# A minibinder against a clostridial heme-binding protein

The target, a heme-binding protein from Clostridia (possibly one domain of it): MNDTYAAKEITAALLDVLKAQGLCLKEALRLIEKAEKMAESIHVPMVITVVDQGGNMVAMHRMDDSLLASISISYSKAYTAAALRAPTEDAARDILPGQPLYGLQQTHPGRFCIFGGGLPIMKHGSLIGGLGVSGGTVEQDMAVARYALSAD

The starting design, a 77-residue minibinder: SRPLVLDLDDPADRRLYDMVREGLRRRGYDVEDYFSTQEFARTVAHGYRLLEAGASPAEIVRRLRRLYQAFLRAAAQ

Folding the sequences together gives this model.
């Protein structure tokens, strides 16, 4: 049996296995640690949350001296990005009075966050989770979130 | 035939291990997020033996999923 053929078939089978498992804890922690490095470099203590594709928490890191409010806000950003499959800042325009999605926040009271700092976690066009970052300005939160998901 | 666990000091076994690892990495899966080195060496060896035995793709998926779930249960102990 050709090793190149065997490698291809084993890889295909493992892709099926791993896709069914979804986002694992080690991957979530790696993303969070990358976010923490950027947050440290800009001297902003943050709370960083990763949720799975169902919006359930996988991991949260609270950096020392981060804001109390950032605990719930980071989770809401991660949940919202996964639930809408889009950056949290993208929803903001559509939910203003007179816009098509006005009232969206009321469908999930206490769970949606519509300002920047949340990004969906995607693999090959498929949603696997959400990342939420809170602790600085909206621009700082988004910069940290984008860095955490950037390719290296 | 290959052993129950790939011997990473054997060049052929190392090459097979690396080909599967790189194949997964290109599709967005870092093996180190899901397996220890020993777990992955065992998984690839198991997959190879299933192919040698003529197992269908569906059977290989089922058996490798079962093995991965066993690793998860062992880690929870």
């Amino acid at each position: 049996m050709n090793d190149t053929y065997a490698a291809k078939e084993i890889t295909a089978a493992l892709l099926d296995v791993l896709k069914a498992q979804g986002l694992c804890l080690k991957e979530a922690l790696r993303l969070i640690e990358k976010a923490e490095k950027m947050a440290e470099s800009i001297h902003v203590p943050m709370v960083i949350t990763v949720v799975d594709q169902g919006g359930n928490m996988v991991a949260m890191h609270r950096m020392d001296d981060s804001l109390l409010a950032s605990i719930s806000i980071s989770y809401s950003k991660a949940y919202t990005a996964a639930a809408l499959r889009a950056p949290t800042e993208d929803a903001a325009r559509d939910i203003l009075p007179g816009q098509p999605l006005y009232g969206l926040q009321q469908t999930h009271p206490g769970r949606f966050c519509i300002f920047g700092g949340g990004l969906p976690i995607m693999k090959h066009g498929s949603l696997i989770g959400g990342l939420g970052v809170s602790g600085g300005t909206v621009e700082q939160d988004m910069a940290v979130a984008r860095y955490a998901l950037s390719a290296d | 035939s290959r052993p129950l666990v790939l011997d990473l000091d054997d060049p052929a076994d190392r090459r097979l291990y690396d080909m599967v690892r790189e194949g997964l990495r290109r599709r967005g899966y870092d093996v180190e997020d899901y397996f220890s080195t020993q777990e992955f060496a065992r998984t690839v060896a198991h997959g190879y033996r299933l192919l040698e035995a003529g197992a269908s793709p569906a059977e290989i998926v089922r058996r490798l999923r079962r093995l991965y779930q066993a690793f998860l249960r062992a880690a929870a102990q």

The site centred on the target's N-terminal helix, which offered a nonpolar stripe of A7, I10, L14, L15, V17 and L18. Around it lay target D3, D16, E27, R30, K123 and H124. The binder covered the stripe with three helices, while the loop after its helix 1 ran past target K123, E27 and R30.

All structures and binding outcomes here were computed, not measured in experiments. Each design was made from, and compared with, the best one so far, called the working design. Residues belong to the binder unless marked as the target's.

## Helices 1 and 2 and the loop between them

The first design carried R26Q, in helix 1, where the arginine only grazed target H124. Predicted binding was about the same. Glutamine grazed the same histidine, suggesting that the positive charge had added little, and the starting design stayed in place.

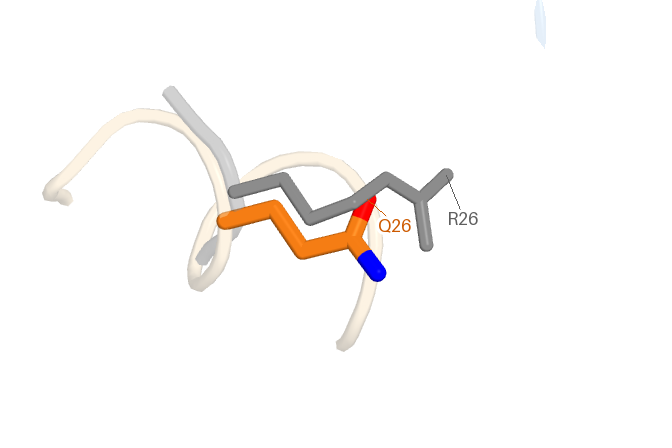
R26Q, with no target residue near enough to draw; close-ups show the old side chain in gray, the new in orange and target residues in blue. Throughout, dashed lines are the polar contacts of just the one model drawn; some don't hold up in repeat predictions, and the text doesn't count them.

T43S removed a methyl group from a helix 2 threonine that rested against target L14. The design was predicted to bind about as tightly, and was not kept. Serine hardly reached L14; elsewhere, V20 gained contact with target T11 and M19 lost target D3. The threonine's packing was apparently dispensable.

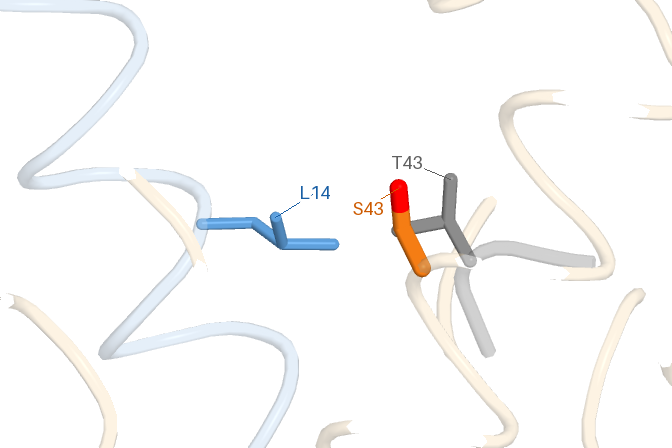
T43S beside target L14.

D30R reversed a charge in the loop, where the aspartate formed a salt bridge with target R30. Predicted binding was stronger, and this became the working design. The new arginine lay against target R30 despite their like charges, and Y29 lost contact with target K19. Arginines can stack their flat guanidinium groups, especially with an acid nearby. Later models showed binder R30 in a salt bridge with target D152, which may explain the gain.

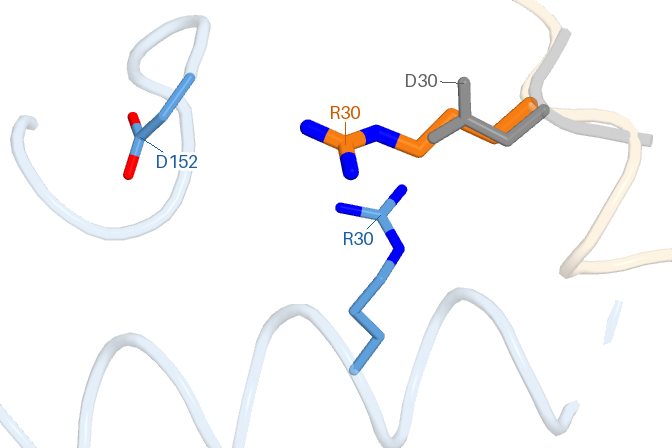
D30R with target R30 and D152.

Further along the loop, Y34H replaced a tyrosine that packed against target L18 and C24 and hydrogen-bonded to target E27. This design was predicted to bind much more weakly and was dropped. The histidine instead touched target M1, at another part of the site. The backbone hydrogen bond between E32 and target K26 disappeared, as did the contact of F35 with target L18. Tyrosine probably anchored the loop by combining a nonpolar ring with a far-reaching hydroxyl, which the shorter, more polar histidine could not imitate.

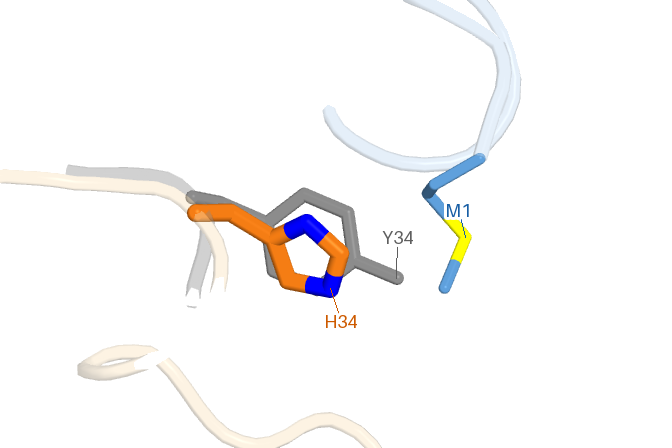
Y34H with target M1, the old binder overlaid on the new pose.

## Facing the start of the target's N-terminal helix

L51A shortened a helix 2 leucine that lay across target M1, A6, E9 and I10. Predicted binding hardly changed, and the leucine was retained. Alanine only brushed M1 and E9, and E52 lost target M1. However, Y48 gained a hydrogen bond to target D3, M19 touched target T4, and I60 met target A13. These adjustments may have offset the lost packing.

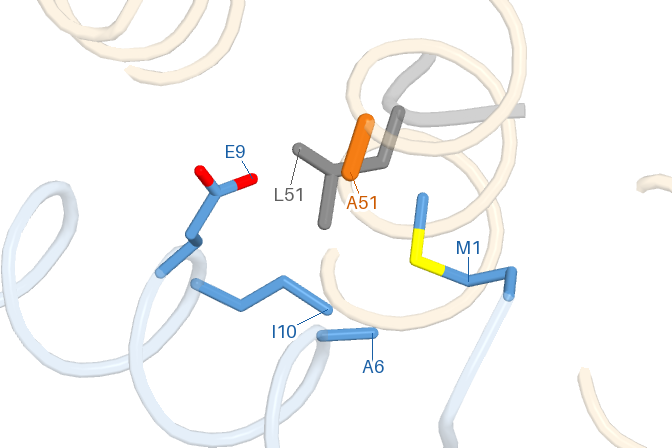
L51A among target M1, A6, E9 and I10.

L51T + R65K changed the same leucine along with a helix 3 arginine that formed a salt bridge with target D16 and leaned on target V17. The pair made no clear difference to predicted binding and was set aside. Threonine touched target M1, Y5, A6 and E9, and I60 again reached target A13. Lysine kept V17 but lost the salt bridge. Unless the effects cancelled, neither the leucine nor that ion pair was essential.

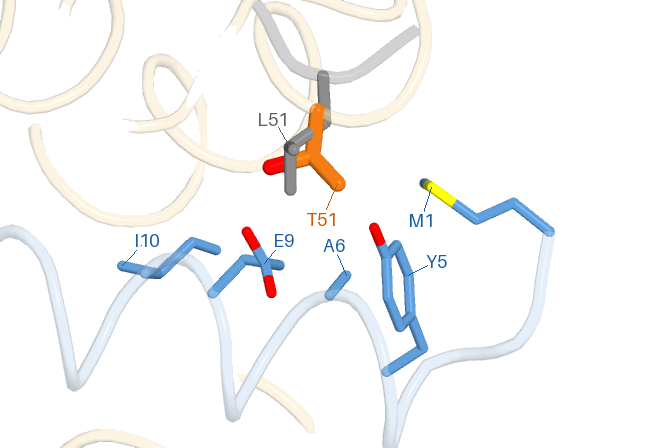
L51T with target M1, Y5, A6, E9 and I10.

In helix 1, M19R replaced a methionine that sat against target D3 and A7. Predicted binding stayed level, so the working design stood. Arginine kept the A7 contact and hydrogen-bonded to target T4, but formed no salt bridge with D3. Its aliphatic stem could presumably do the methionine's packing.

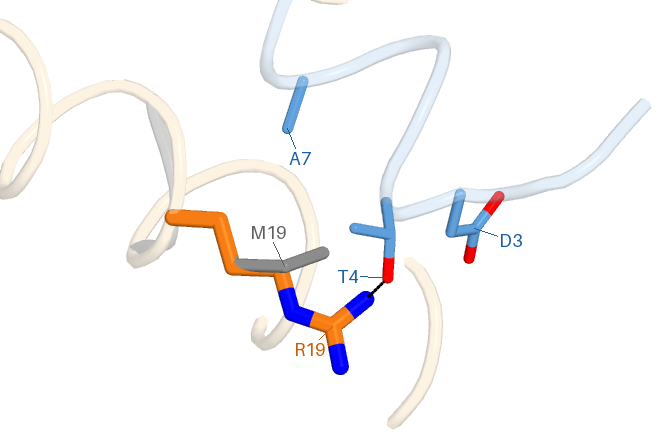
M19R near target D3, T4 and A7.

## Around target H124, I10 and R30

R27Y put a ring at the end of helix 1, where arginine packed against target L15 and H124. The design was predicted to bind more tightly and became the working design. Tyrosine had the same partners, so the contacts alone did not explain the gain. A neutral aromatic ring plausibly suited a leucine and a histidine better than a flexible, charged chain did.

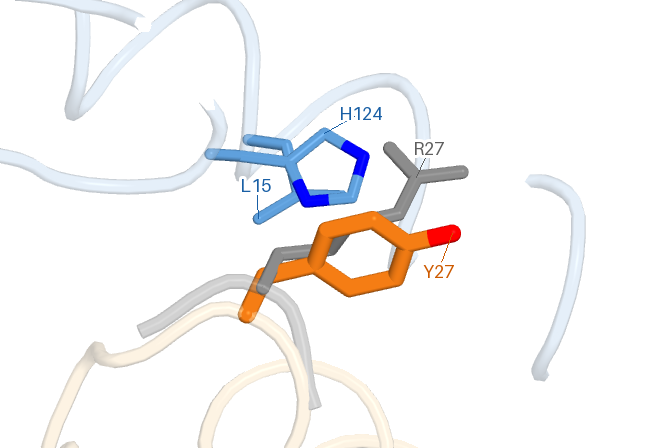
R27Y with target L15 and H124.

V44A trimmed a helix 2 valine that made only glancing contact with target I10. Predicted binding was essentially unchanged, and the valine stayed. Alanine touched I10 just as lightly, so the extra methyl groups seemed to do little at the interface.

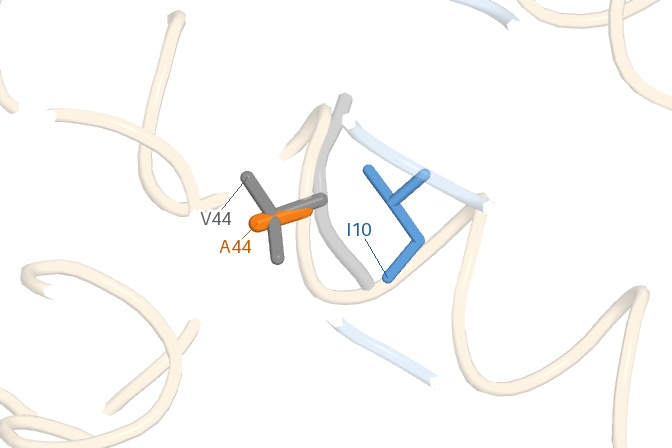
V44A beside target I10.

R30A cut back the loop arginine, which lay against target R30 and formed a salt bridge with target D152. Predicted binding was weaker, and the arginine was kept. Alanine scarcely touched target R30 and could not pair with D152; E52 also lost target M1. Since arginine outperformed both aspartate and alanine, its benefit probably came from its own reach and charge, beyond the mere removal of an acid.

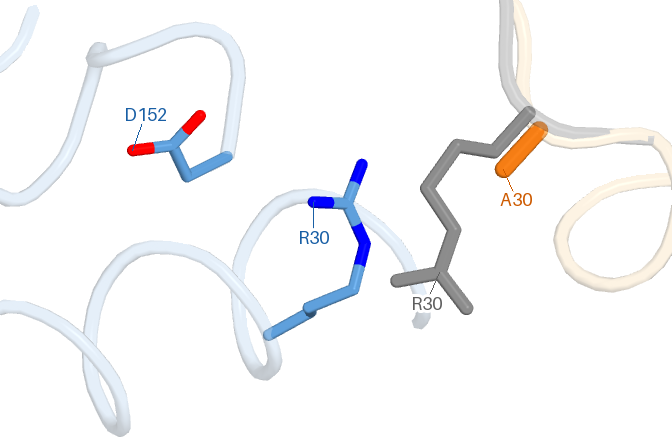
R30A with target R30 and D152.

D33Y + R65F introduced two aromatic residues. D33, in the loop, sat against target E27 and formed a salt bridge with target R30, while R65 paired with target D16 and touched target V17. The design was predicted to bind far more weakly and was discarded. The binder shifted on the target, leaving Y33 only skimming target K123 and I128, although F65 still met V17. Y27 lost target H124, G28 lost its backbone hydrogen bond to target K123, and binder R30 left target R30. These losses around the loop, and the earlier tolerance of R65K, cast suspicion on D33Y, but it was never tested alone.

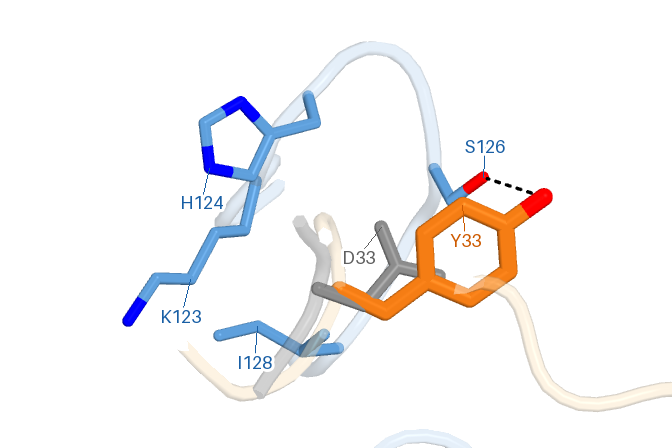
D33Y with target K123, H124, S126 and I128, the old binder overlaid on the new pose.

## The three helices and their flanking loops

A12D + V44A changed a helix 1 alanine that just reached target D3 and the valine that brushed target I10. Predicted binding remained similar, and neither substitution was adopted. Both faint contacts persisted, while E52 lost target M1. The aspartate was probably too peripheral for repulsion from D3 to matter.

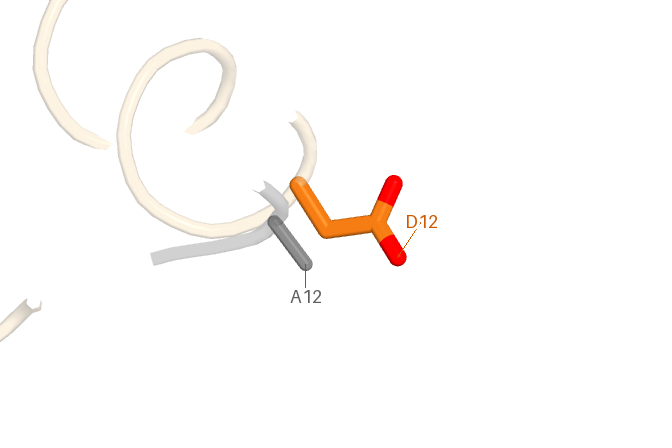
A12D, with no target residue near enough to draw.

G28Y + V61R enlarged a loop glycine, whose backbone hydrogen-bonded to target K123, and a helix 3 valine that packed against target A13 and D16. The design was predicted to bind more weakly and was not carried forward. Y28 kept the hydrogen bond and added packing against target K123 and H124. R61 kept the valine's partners and formed a salt bridge with D16, but R65 lost its own. The arginines may have competed for one acid, or tyrosine may have strained a turn suited to glycine. The design could not separate these explanations.

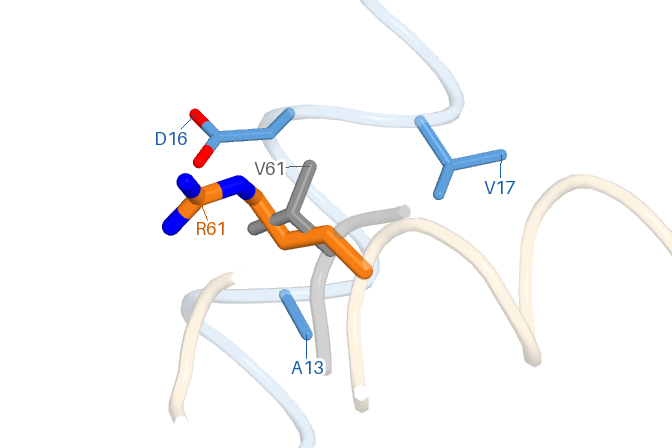
V61R with target A13, D16 and V17.

R26A removed most of a helix 1 side chain that by now had no consistent contact with the target. Predicted binding was much as before, and the arginine remained. Alanine lay just within reach of target H124. Together with R26Q, this suggested that the side chain here mattered little.

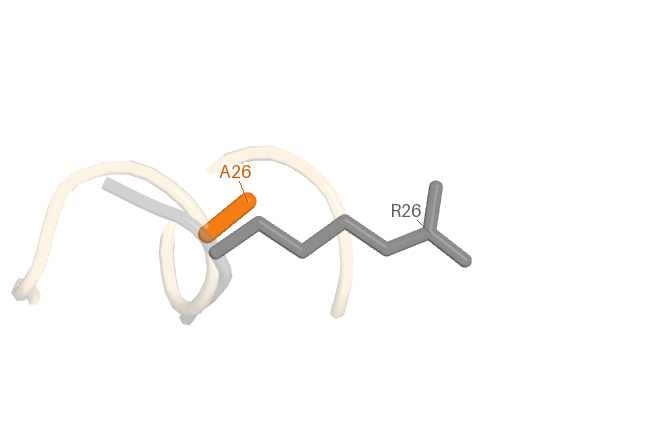
R26A, with no target residue near enough to draw.

T43M + A75R replaced the helix 2 threonine on target L14 and a helix 3 alanine with no lasting target contact. Predicted binding was stronger, and both substitutions entered the working design. Methionine touched L14 only lightly and R75 found no stable partner, but nearby L72 now packed against target Q21. A small adjustment of helix 3 might have helped. The substituted residues' own contacts did not account for the gain, and neither could be credited alone.

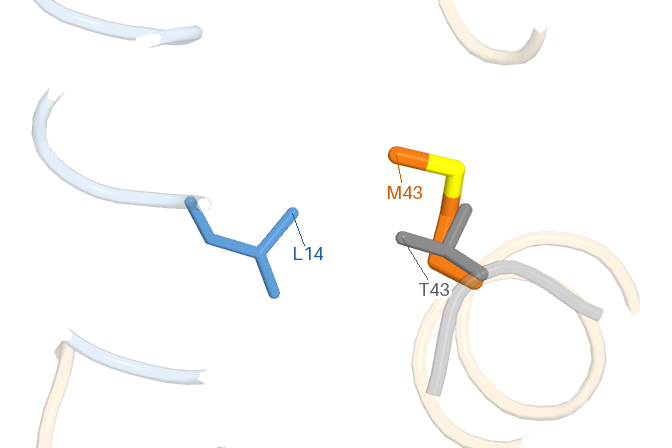
T43M beside target L14.

V44A was then tried next to the new methionine, with the valine still at the fringe of target I10. Predicted binding again held steady, and the substitution was left out. Alanine made the same faint contact, so the changed neighbour apparently gave this position no greater role.

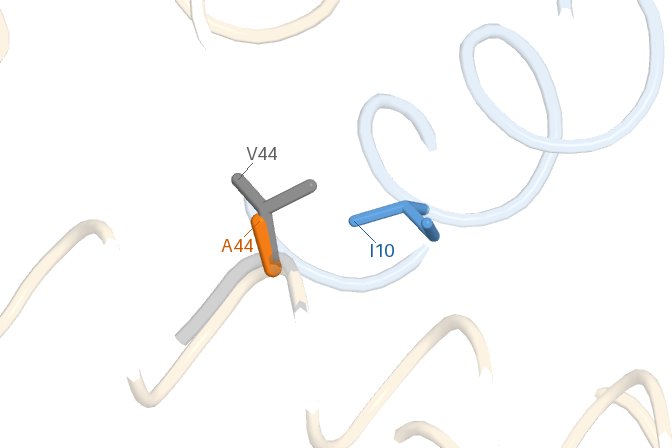
V44A beside target I10.

F71I exchanged a helix 3 phenylalanine that had no regular contact with the target. The design was predicted to bind about equally well and was not retained. Isoleucine also stayed clear of the interface, which likely explained the indifference.

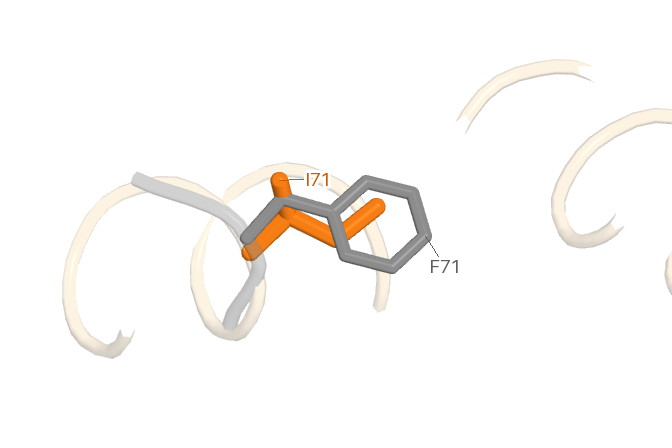
F71I, with no target residue near enough to draw.

L4E + A12D placed acids in the N-terminal loop and helix 1, at positions that were not consistently touching the target. There was no appreciable change in predicted binding, and the working design stood. E4 remained out of contact and D12 only grazed target D3, so both charges probably lay too far out to have much effect.

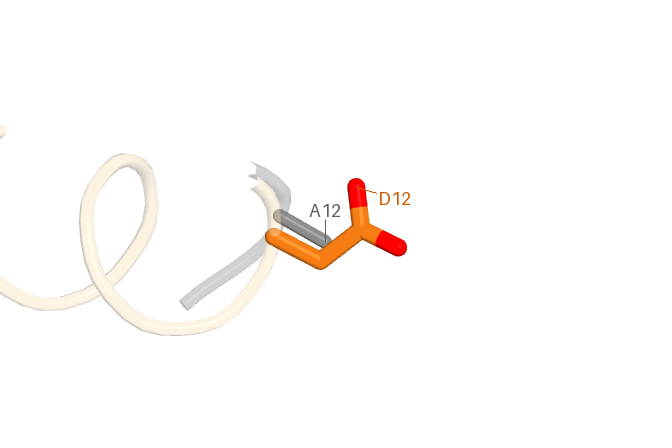
A12D, with no target residue near enough to draw.

G23A added a methyl group in helix 1, where glycine was marginally in contact with target T11. Predicted binding was comparable, and the glycine was kept. Alanine did pack against T11, so there appeared to be room for a methyl group but little reward for it.

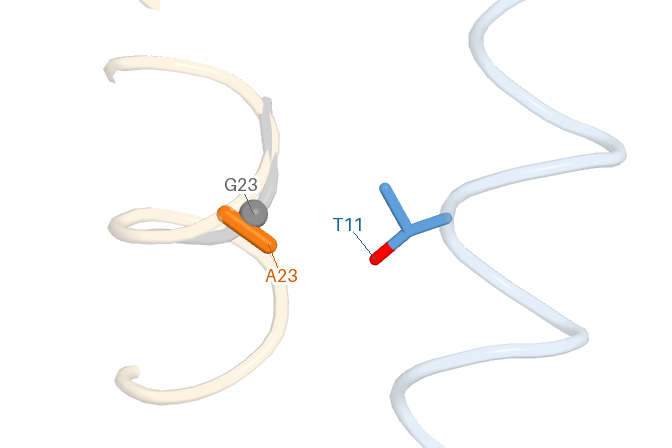
G23A beside target T11.

## The final design and what the target wants

The best design overall carried R27Y + D30R + T43M + A75R and was predicted to bind far more tightly than the starting design, with a confidently modelled interface.

Its sequence: SRPLVLDLDDPADRRLYDMVREGLRRYGYRVEDYFSTQEFARMVAHGYRLLEAGASPAEIVRRLRRLYQAFLRARAQ

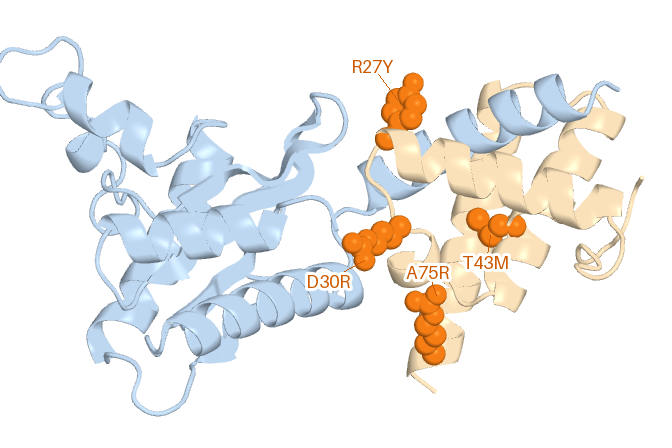
The whole final complex, with the target in pale blue, the binder in pale orange and the side chains that differ from the start as orange spheres.

The predictions favored, above all, a well-fitted stretch from the end of helix 1 through the following loop. They preferred tyrosine at 27, against target L15 and H124, and arginine at 30, long enough to lie along target R30 and reach target D152. At 34 they favored tyrosine, with its ring on target L18 and C24 and a hydrogen bond to target E27. G28, bonded to target K123, and D33, paired with target R30, looked worth preserving, although each was changed only alongside another residue.

Nonpolar side chains covered the target's helical stripe in the model: L16 and V20 at target A7, L24 and L64 at target L14, Y29 and F35 at target L18, and Y68 at target V17. These were never varied, so their role rests on the structure alone. M43 and R75 were favored as a pair, while positions 4, 12, 19, 23, 26, 44, 51 and 71 tolerated the substitutions tried.

The predictions argued against histidine at 34, aspartate or alanine at 30, and the combinations D33Y + R65F and G28Y + V61R. Extra contacts did not reliably strengthen predicted binding, and the largest losses came when the loop gave up its hold on the target.